# Swapping side chains on a nanobody against RPABC3

RPABC3 is a subunit shared by RNA polymerases I, II and III, here from Cuscuta sect. Cleistogrammica. The site on it spans strands, loops and helices, mixing charged and hydrophobic side chains.

Target sequence: MSNIVFDETFKIVGIDVDGKIYDKVSRIDAKGEDGITDMVLDINSEIYPVFVNKLYRMVLSRTLDLGGSDNHPEGKTISLADKFEYIMHGLLYKVAEESSKVAVYISFGGLQLKLCSAPLNMSKFKLDQRLFLLLRKI

Starting nanobody: QVQLVESGGGLVQAEGSLRLSCLVSGDVPIIISMGWYRQAPGKQREFVARIQDSGITNYADSVRGRFTISKDNSKKTLYLQMGSLQPEDTAVYYCRLDSIDIYWGQGTQVTVSS

Backbone model:
């Protein structure tokens, strides 16, 4: 079973559009390149600033290491952490139907993600699943 | 070294069809998805279609119902079957492979005349 649960390129369409509630945290609104996925995500923007109209790859994965760990004693594995710029670990606490789409809600120590897409794109998500969120600019 | 080589582009009349191919060479540690993007003169590169390793496909609204993405793992080849082509489909078409890194092909020109 693949450890990658979701992978999409997002365009940032808004930052703190409803006003800034928390110091050093930004709420971003982003649209997936697929034209159907929507993301609302809280990030520590002091550490990782993002910009409107820029593209970011967002991956949700069960682990930071992919494959190959069995072949190398020091874990000469492919590490997602080496290729991404911003990482959070959290818990999927809610799955909801929204019209013809599915929304999942993940909390990363209080920072929230709402991710909404077509049901087939959301098929690997499970309630109470722990996931890493990884971001990088494209 | 991973390389993506597109082929199958060309000049076609409106309402015509073309089949684009993208050959993957080299060792790819993991394939998450593969897809097609296009860029028309004076426009930003835009998403066309994607196929995940699982076989799940997604299409841009502008091509849904006219284009079909598929892959042949034994030939390490991604395809885009393009039907009912219109002048607005004129663009350079790029193959993209999403692994840990993102890889792009060089592109193939598709020109649709009226």
């Amino acid at each position: 079973m693949s450890n990658i649960v979701f992978d999409e390129t997002f365009k940032i369409v808004g930052i703190d559009v409803d006003g800034k509630i928390y110091d050093k945290v930004s709420r971003i609104d982003a649209k997936g390149e697929d034209g159907i996925t929507d993301m609302v995500l809280d990030i520590n923007s002091e550490i990782y600033p993002v910009f409107v109209n820029k593209l970011y790859r967002m991956v949700l994965s069960r682990t930071l290491d992919l494959g190959g760990s069995d072949n190398h004693p020091e874990g000469k594995t492919i590490s997602l952490a080496d290729k991404f710029e911003y990482i959070m670990h959290g818990l999927l606490y809610k799955v909801a139907e929204e019209s013809s789409k599915v929304a999942v809600y993940i909390s990363f120590g209080g920072l929230q993600l709402k991710l909404c897409s077509a049901p087939l794109n959301m098929s690997k998500f499970k309630l109470d699943q722990r996931l890493f969120l990884l971001l990088r600019k494209i | 070294q991973v390389q993506l080589v597109e082929s199958g582009g060309g000049l076609v009349q409106a309402e015509g069809s073309l089949r684009l191919s993208c050959l993957v060479s080299g060792d790819v540690p993991i394939i998450i998805s593969m897809g097609w993007y296009r860029q028309a003169p004076g426009k930003q590169r835009e998403f066309v279609a994607r196929i995940q390793d699982s076989g799940i496909t997604n299409y841009a609204d502008s091509v849904r119902g006219r284009f079909t993405i598929s892959k042949d793992n034994s030939k390490k080849t991604l395809y885009l079957q393009m039907g009912s082509l219109q002048p607005e489909d004129t663009a350079v078409y790029y193959c993209r492979l999403d692994s840990i890194d993102i890889y792009w092909g060089q592109g193939t020109q598709v020109t649709v005349s009226s």

Every structure and outcome here is predicted, and none is measured. Numbering runs sequentially along each chain rather than following an antibody scheme. Each variant swaps nanobody residues in the best design so far, called the reference, and carries forward only if it improves on it.

## Arg50→His

Arg50, in the CDR2 loop, forms salt bridges with target Glu8 and Asp34. Histidine seems to diminish predicted affinity sharply. No reliable pose emerges, probably because the shorter, mostly neutral side chain cannot satisfy the two acids.

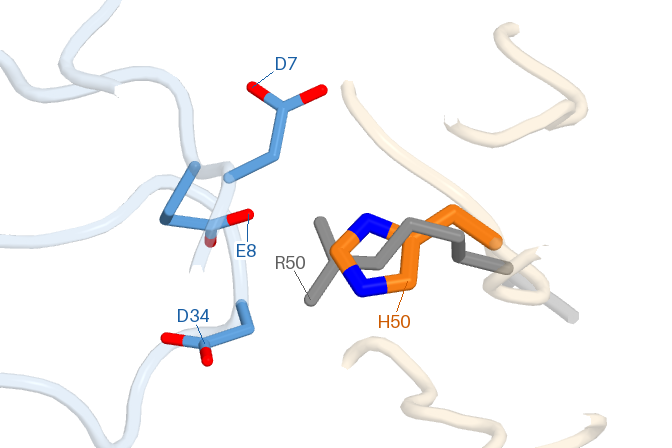
Arg50→His, with the old side chain gray, the new one orange, and target Asp7, Glu8 and Asp34 blue. These views use one predicted model apiece and draw its polar contacts as dashes; a bond that most other predictions lack is treated as absent in the text.

## Ile102→Leu

Ile102, in CDR3, rests against target Arg57 and Ile138. Computed scoring places leucine above the reference, so it carries forward. Leu102 keeps only the Arg57 contact, and nanobody Arg96 loses its hydrogen bond to target Thr9, leaving the gain unexplained.

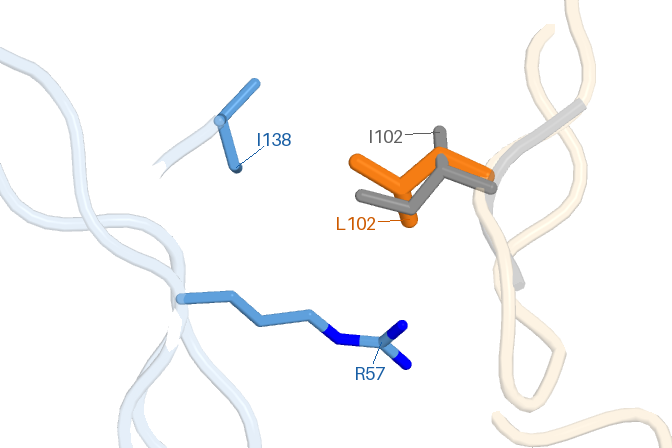
Ile102→Leu beside target Arg57 and Ile138.

## Pro29→Leu and Asn58→Arg

Pro29 in CDR1 touches target Ile78, while Asn58 in CDR2 hydrogen-bonds to target Asn121. Together, the swaps are predicted to be detrimental to binding. Leu29 still meets Ile78, and Arg58 trades the hydrogen bond for packing and salt bridges to target Glu8 and Asp34. It may compete with nanobody Arg50 for those acids, though either swap could be responsible.

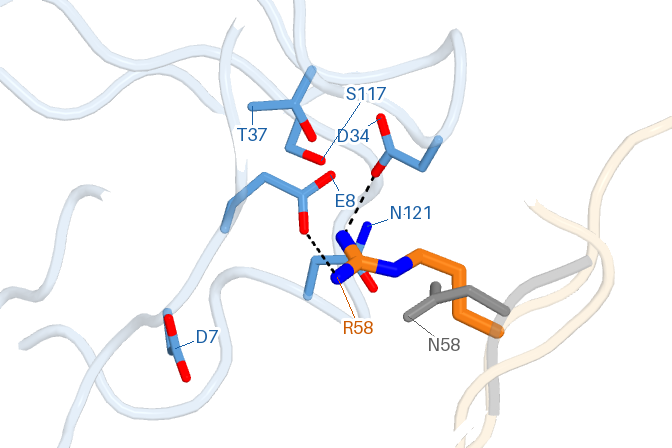
Asn58→Arg near target Glu8, Asp34 and Asn121.

## Asp53→Gly

Asp53, in CDR2, only grazes target Met1. Glycine seems to lower predicted affinity. It makes no lasting contact, and its flexibility may loosen the loop.

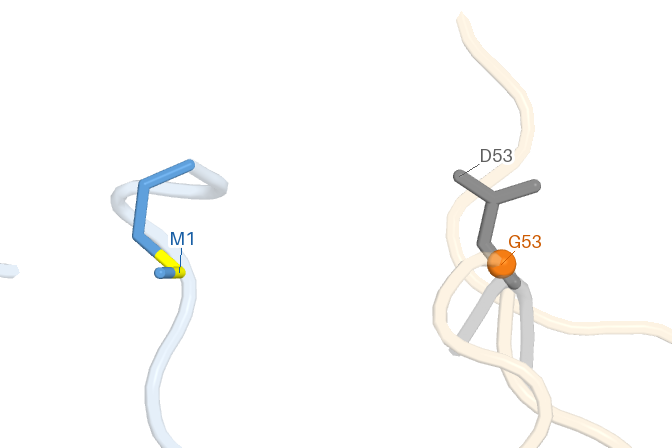
Asp53→Gly beside target Met1.

## Asp53→Ser, Ile100→Lys and Leu102→Lys

Asp53 grazes target Met1, and Leu102 leans on target Arg57. Ile100, in CDR3, makes a backbone hydrogen bond to Arg57 and nestles against target Ile78 and Lys83. Modelling places this variant far below the reference. It has no dependable pose, plausibly because Arg57 and Lys83 repel the new lysines.

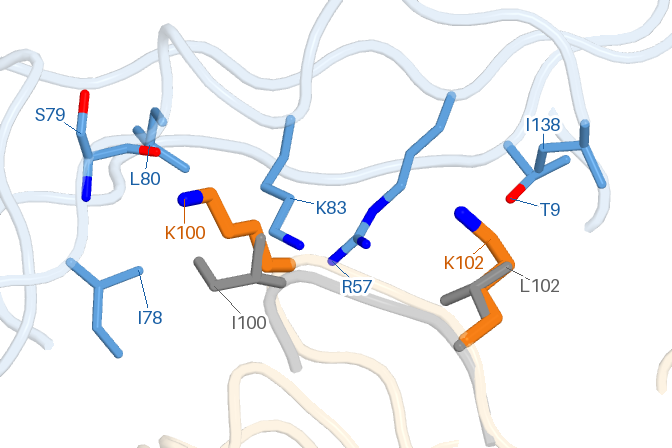
Ile100→Lys and Leu102→Lys laid onto the earlier design's pose, near target Arg57, Ile78 and Lys83.

## Asn58→Gln

This swap lengthens the amide that hydrogen-bonds to target Asn121. It is predicted to be neutral for binding, so the reference stays. Gln58 touches Asn121 and bonds to target Asp34 instead, while nanobody Phe47 loses contact with target Glu33, apparently an even trade.

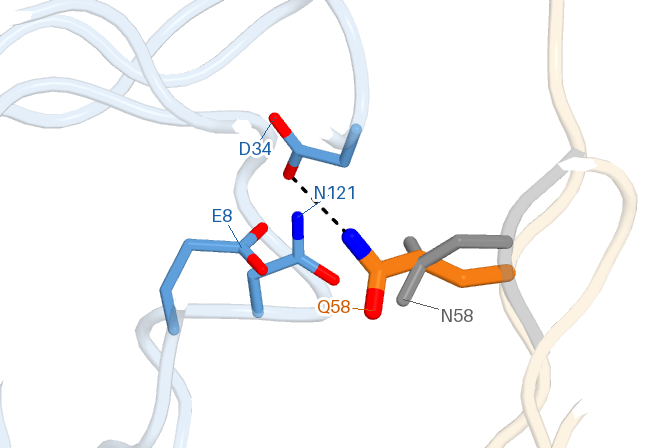
Asn58→Gln among target Glu8, Asp34 and Asn121.

## Ser99→Thr

Ser99, in CDR3, makes a backbone hydrogen bond to target Arg57. Threonine seems to leave predicted affinity intact and is not kept. The bond persists, probably because it needs no particular side chain, and nanobody Ile100 gains contact with target Leu80.

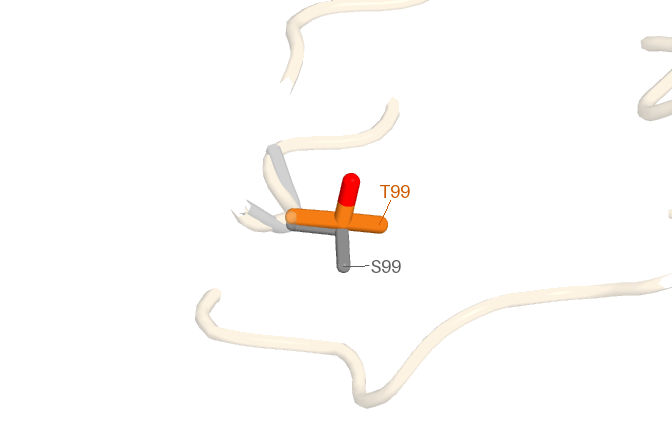
Ser99→Thr, with no target residue close enough to draw.

## Asp98→Gln

Asp98, in CDR3, sits near target Asp7, another negative charge. Computed scoring puts glutamine below the reference. Gln98 replaces the repulsion with a hydrogen bond to Asp7, so the contacts do not explain the loss. Its extra length may fit poorly.

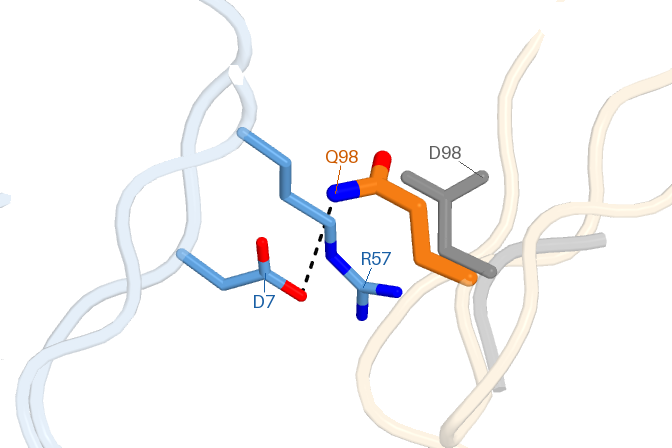
Asp98→Gln beside target Asp7 and Arg57.

## Leu102→Val

Leu102 lies against target Arg57. Valine is predicted to be highly detrimental to binding, and no convincing pose is found. Being smaller than both leucine and isoleucine, it may cover too little of the arginine's hydrocarbon stem.

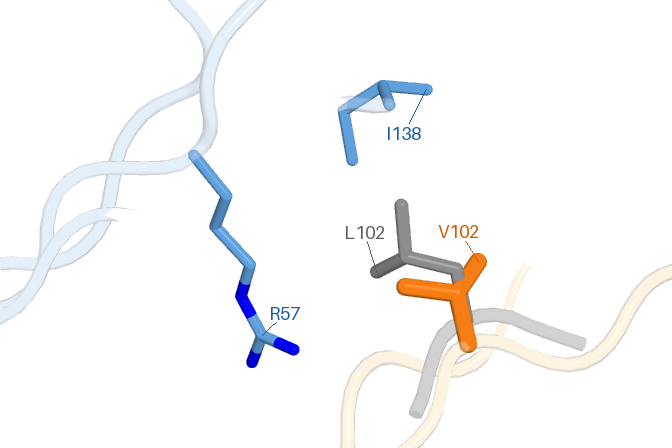
Leu102→Val near target Arg57 and Ile138.

## Asn58→Gln and Ile100→Pro

Asn58 bonds to target Asn121, while Ile100 meets target Arg57, Ile78 and Lys83. The pair seems to enhance predicted affinity, and both swaps carry forward.

Gln58 holds Asn121, and Pro100 keeps the old contacts while adding target Leu66 and a backbone hydrogen bond to target Arg136. Nanobody Ile30, Ile32 and Gln52 gain contacts with target Ile78, Leu66 and Lys124 respectively, though framework Phe47 loses target Glu33. Since Gln58 alone is neutral, proline is the likelier cause, perhaps by stiffening CDR3 in a suitable shape.

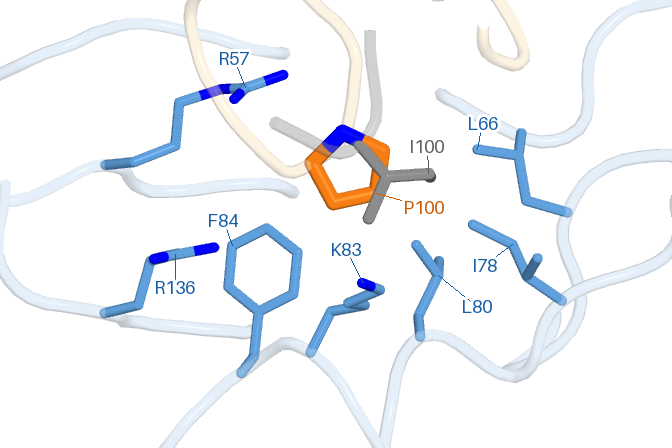
Ile100→Pro among target Arg57, Leu66, Ile78, Lys83 and Arg136.

## Gln52→Trp, Ser99→Asp and Pro100→Tyr

Gln52, in CDR2, hydrogen-bonds to target Lys124. Ser99 and Pro100 make backbone bonds to target Arg57, with the proline also tucked against target Leu66, Ile78 and Lys83. Modelling ranks the trio far below the reference. No trustworthy pose remains, and two bulky rings may simply overcrowd the interface.

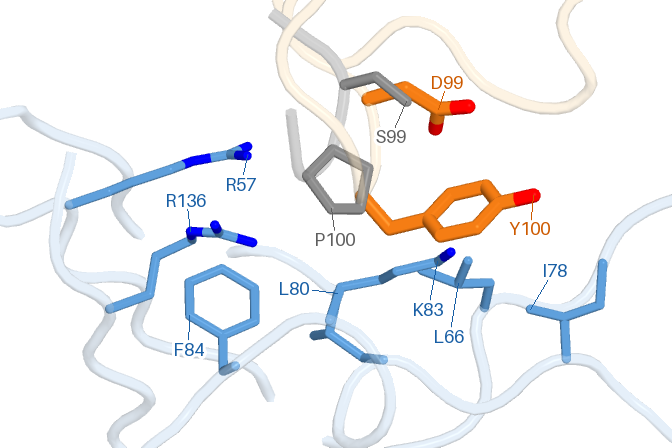
Pro100→Tyr and Ser99→Asp near target Arg57, Leu66, Ile78 and Lys83.

## Pro29→Ala

In this reference, Pro29 has no stable target contact. Alanine is predicted to be detrimental to binding. Ala29 brushes target Ile78, and nanobody Pro100 and Asp101 gain packing with target Leu80 and Lys83. However, nanobody Ile32 and Pro100 release target Leu66, and the bond to target Arg136 disappears, losses that may outweigh the gains.

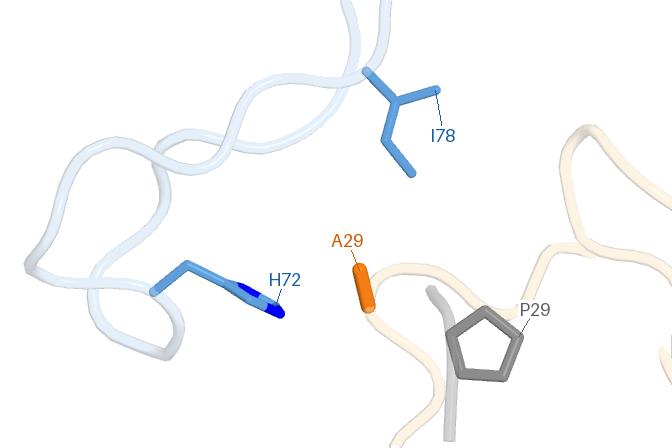
Pro29→Ala near target His72 and Ile78, with the old binder laid onto the new pose.

## Ile32→Glu, Gln58→Thr and Leu102→Phe

Ile32, in CDR1, touches target Ile4, Asp7 and Leu66. Gln58 bonds to target Asn121, and Leu102 here meets target Arg57 and Ile138. These swaps seem to cut predicted affinity severely, leaving no reliable pose. Glutamate looks ill suited to hydrophobic neighbors and another acid, but the other swaps may contribute.

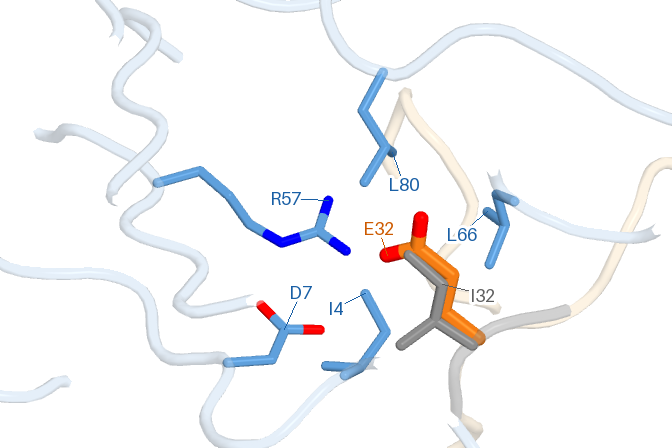
Ile32→Glu laid onto the earlier design's pose, near target Ile4, Asp7 and Leu66.

## Pro29→Ala, Gln52→Arg and Asp98→Asn

Pro29 lacks a steady partner, Gln52 bonds to target Lys124, and Asp98 faces target Asp7. Computed scoring places this variant above the reference, and all three swaps carry forward.

Ala29 skims target Ser69 and Ile78, Arg52 hydrogen-bonds to target Asn121, and Asn98 hydrogen-bonds to Asp7. Nanobody Gln58 switches its bond to target Asp34, while packing is lost at target Leu66 and gained at target Leu80 and Lys83. Asparagine may relieve the repulsion without glutamine's extra length. Still, no single swap can take the credit, and Ala29 alone is unfavorable.

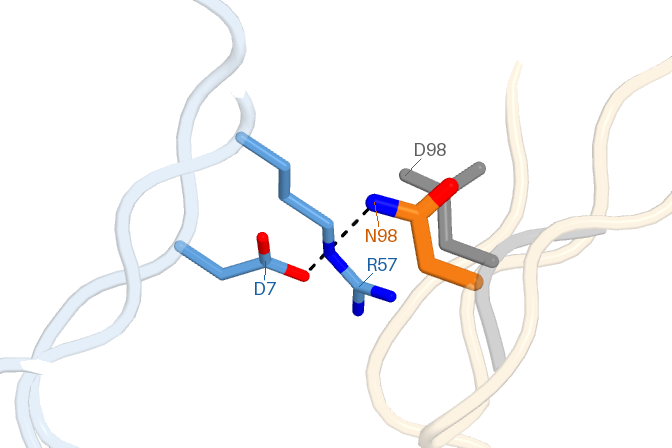
Asp98→Asn beside target Asp7 and Arg57.

## Asp101→Asn

Asp101, in CDR3, lies against target Lys83 and forms a salt bridge with it. Asparagine is predicted to be detrimental to binding. The packing survives but the bridge does not, suggesting that the charge matters here.

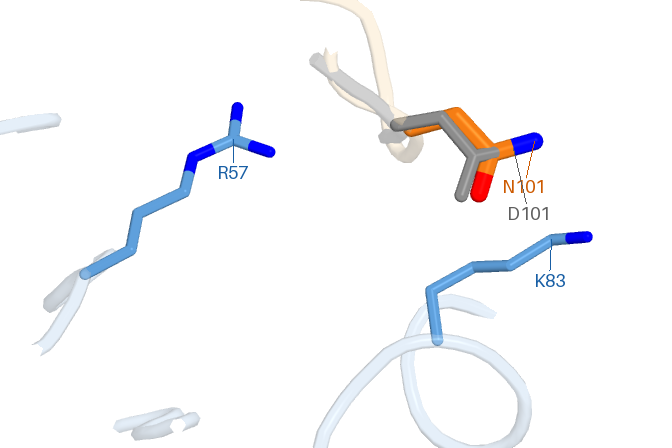
Asp101→Asn beside target Arg57 and Lys83.

## Arg52→Asn, Asp101→Ser and Leu102→Val

Arg52, Asp101 and Leu102 engage target Asn121, Lys83 and Arg57 respectively. Shortening all three seems to diminish predicted affinity greatly. Val102 still meets Arg57, but Asn52 has no steady partner, Ser101 only brushes Arg57 and Lys83, and nanobody Arg96 loses its salt bridge to target Glu33. New links from nanobody Asp53 and Gln58 to target Lys124 and Asn121 apparently cannot compensate.

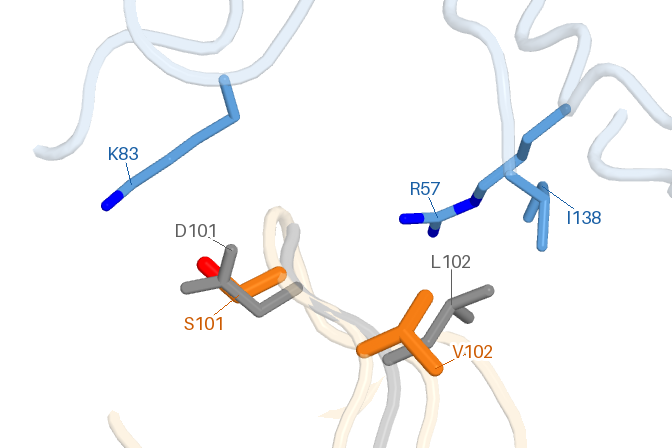
Asp101→Ser and Leu102→Val near target Arg57, Lys83 and Ile138.

## Val28→Asn, Ala29→Gln and Arg96→Asn

In CDR1, Val28 and Ala29 graze target Ser69, with Ala29 also skimming target Ile78. Arg96, in CDR3, forms a salt bridge with target Glu33. Modelling places this variant far below the reference. None of the new residues holds a target contact. The lost bridge is a plausible cause, though it is not tested alone.

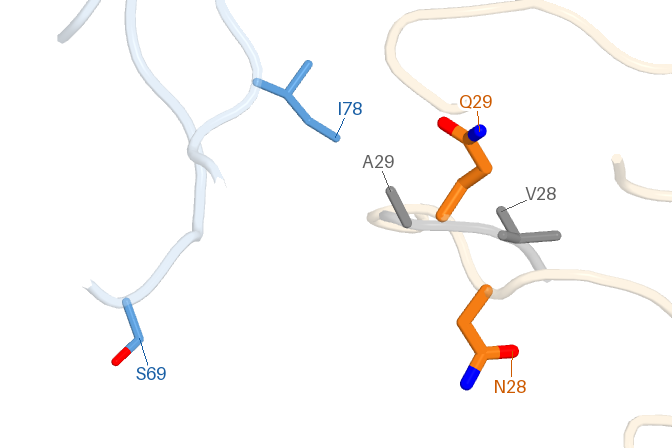
Val28→Asn and Ala29→Gln near target Ser69 and Ile78.

## The resulting nanobody

The best design combines Pro29→Ala, Gln52→Arg, Asn58→Gln, Asp98→Asn, Ile100→Pro and Ile102→Leu. It is predicted to bind far better than the start, with a confidently modelled interface.

Final sequence: QVQLVESGGGLVQAEGSLRLSCLVSGDVAIIISMGWYRQAPGKQREFVARIRDSGITQYADSVRGRFTISKDNSKKTLYLQMGSLQPEDTAVYYCRLNSPDLYWGQGTQVTVSS

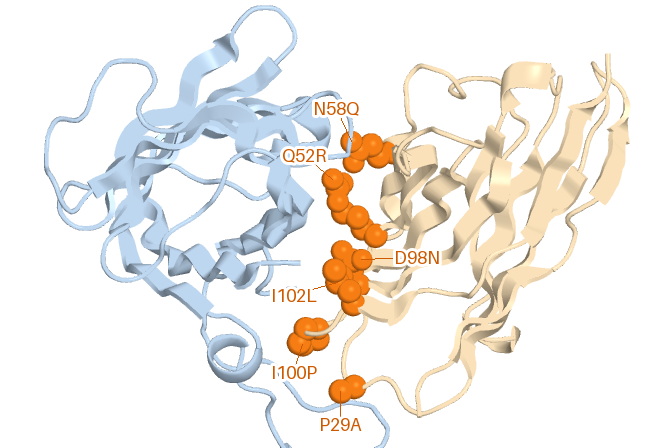
The final complex, with the target pale blue, the binder pale orange and the changed side chains as orange spheres.

## What this target wants

The predictions favor matched charges: nanobody Arg50, Arg96 and Asp101 opposite target Glu8, Glu33 and Lys83. In combination, they also favor hydrogen bonds from nanobody Arg52, Gln58 and the short, neutral Asn98 to target Asn121, Asp34 and Asp7.

For packing, they prefer a CDR3 with proline at 100 against target Ile78, Leu80 and Lys83, leucine at 102 along target Arg57, and backbone bonds from 99 and 100 to that arginine. Nanobody Ile30, Ile32, Phe47 and Ile56 supply further nonpolar contact.

On the nanobody, they disfavor histidine at 50, glycine at 53, glutamine at 98, valine at 102 and removing the charge at 101. Combinations that put lysines or aromatic rings at 100 and 102, or an acid at 32, are also predicted to bind much more weakly.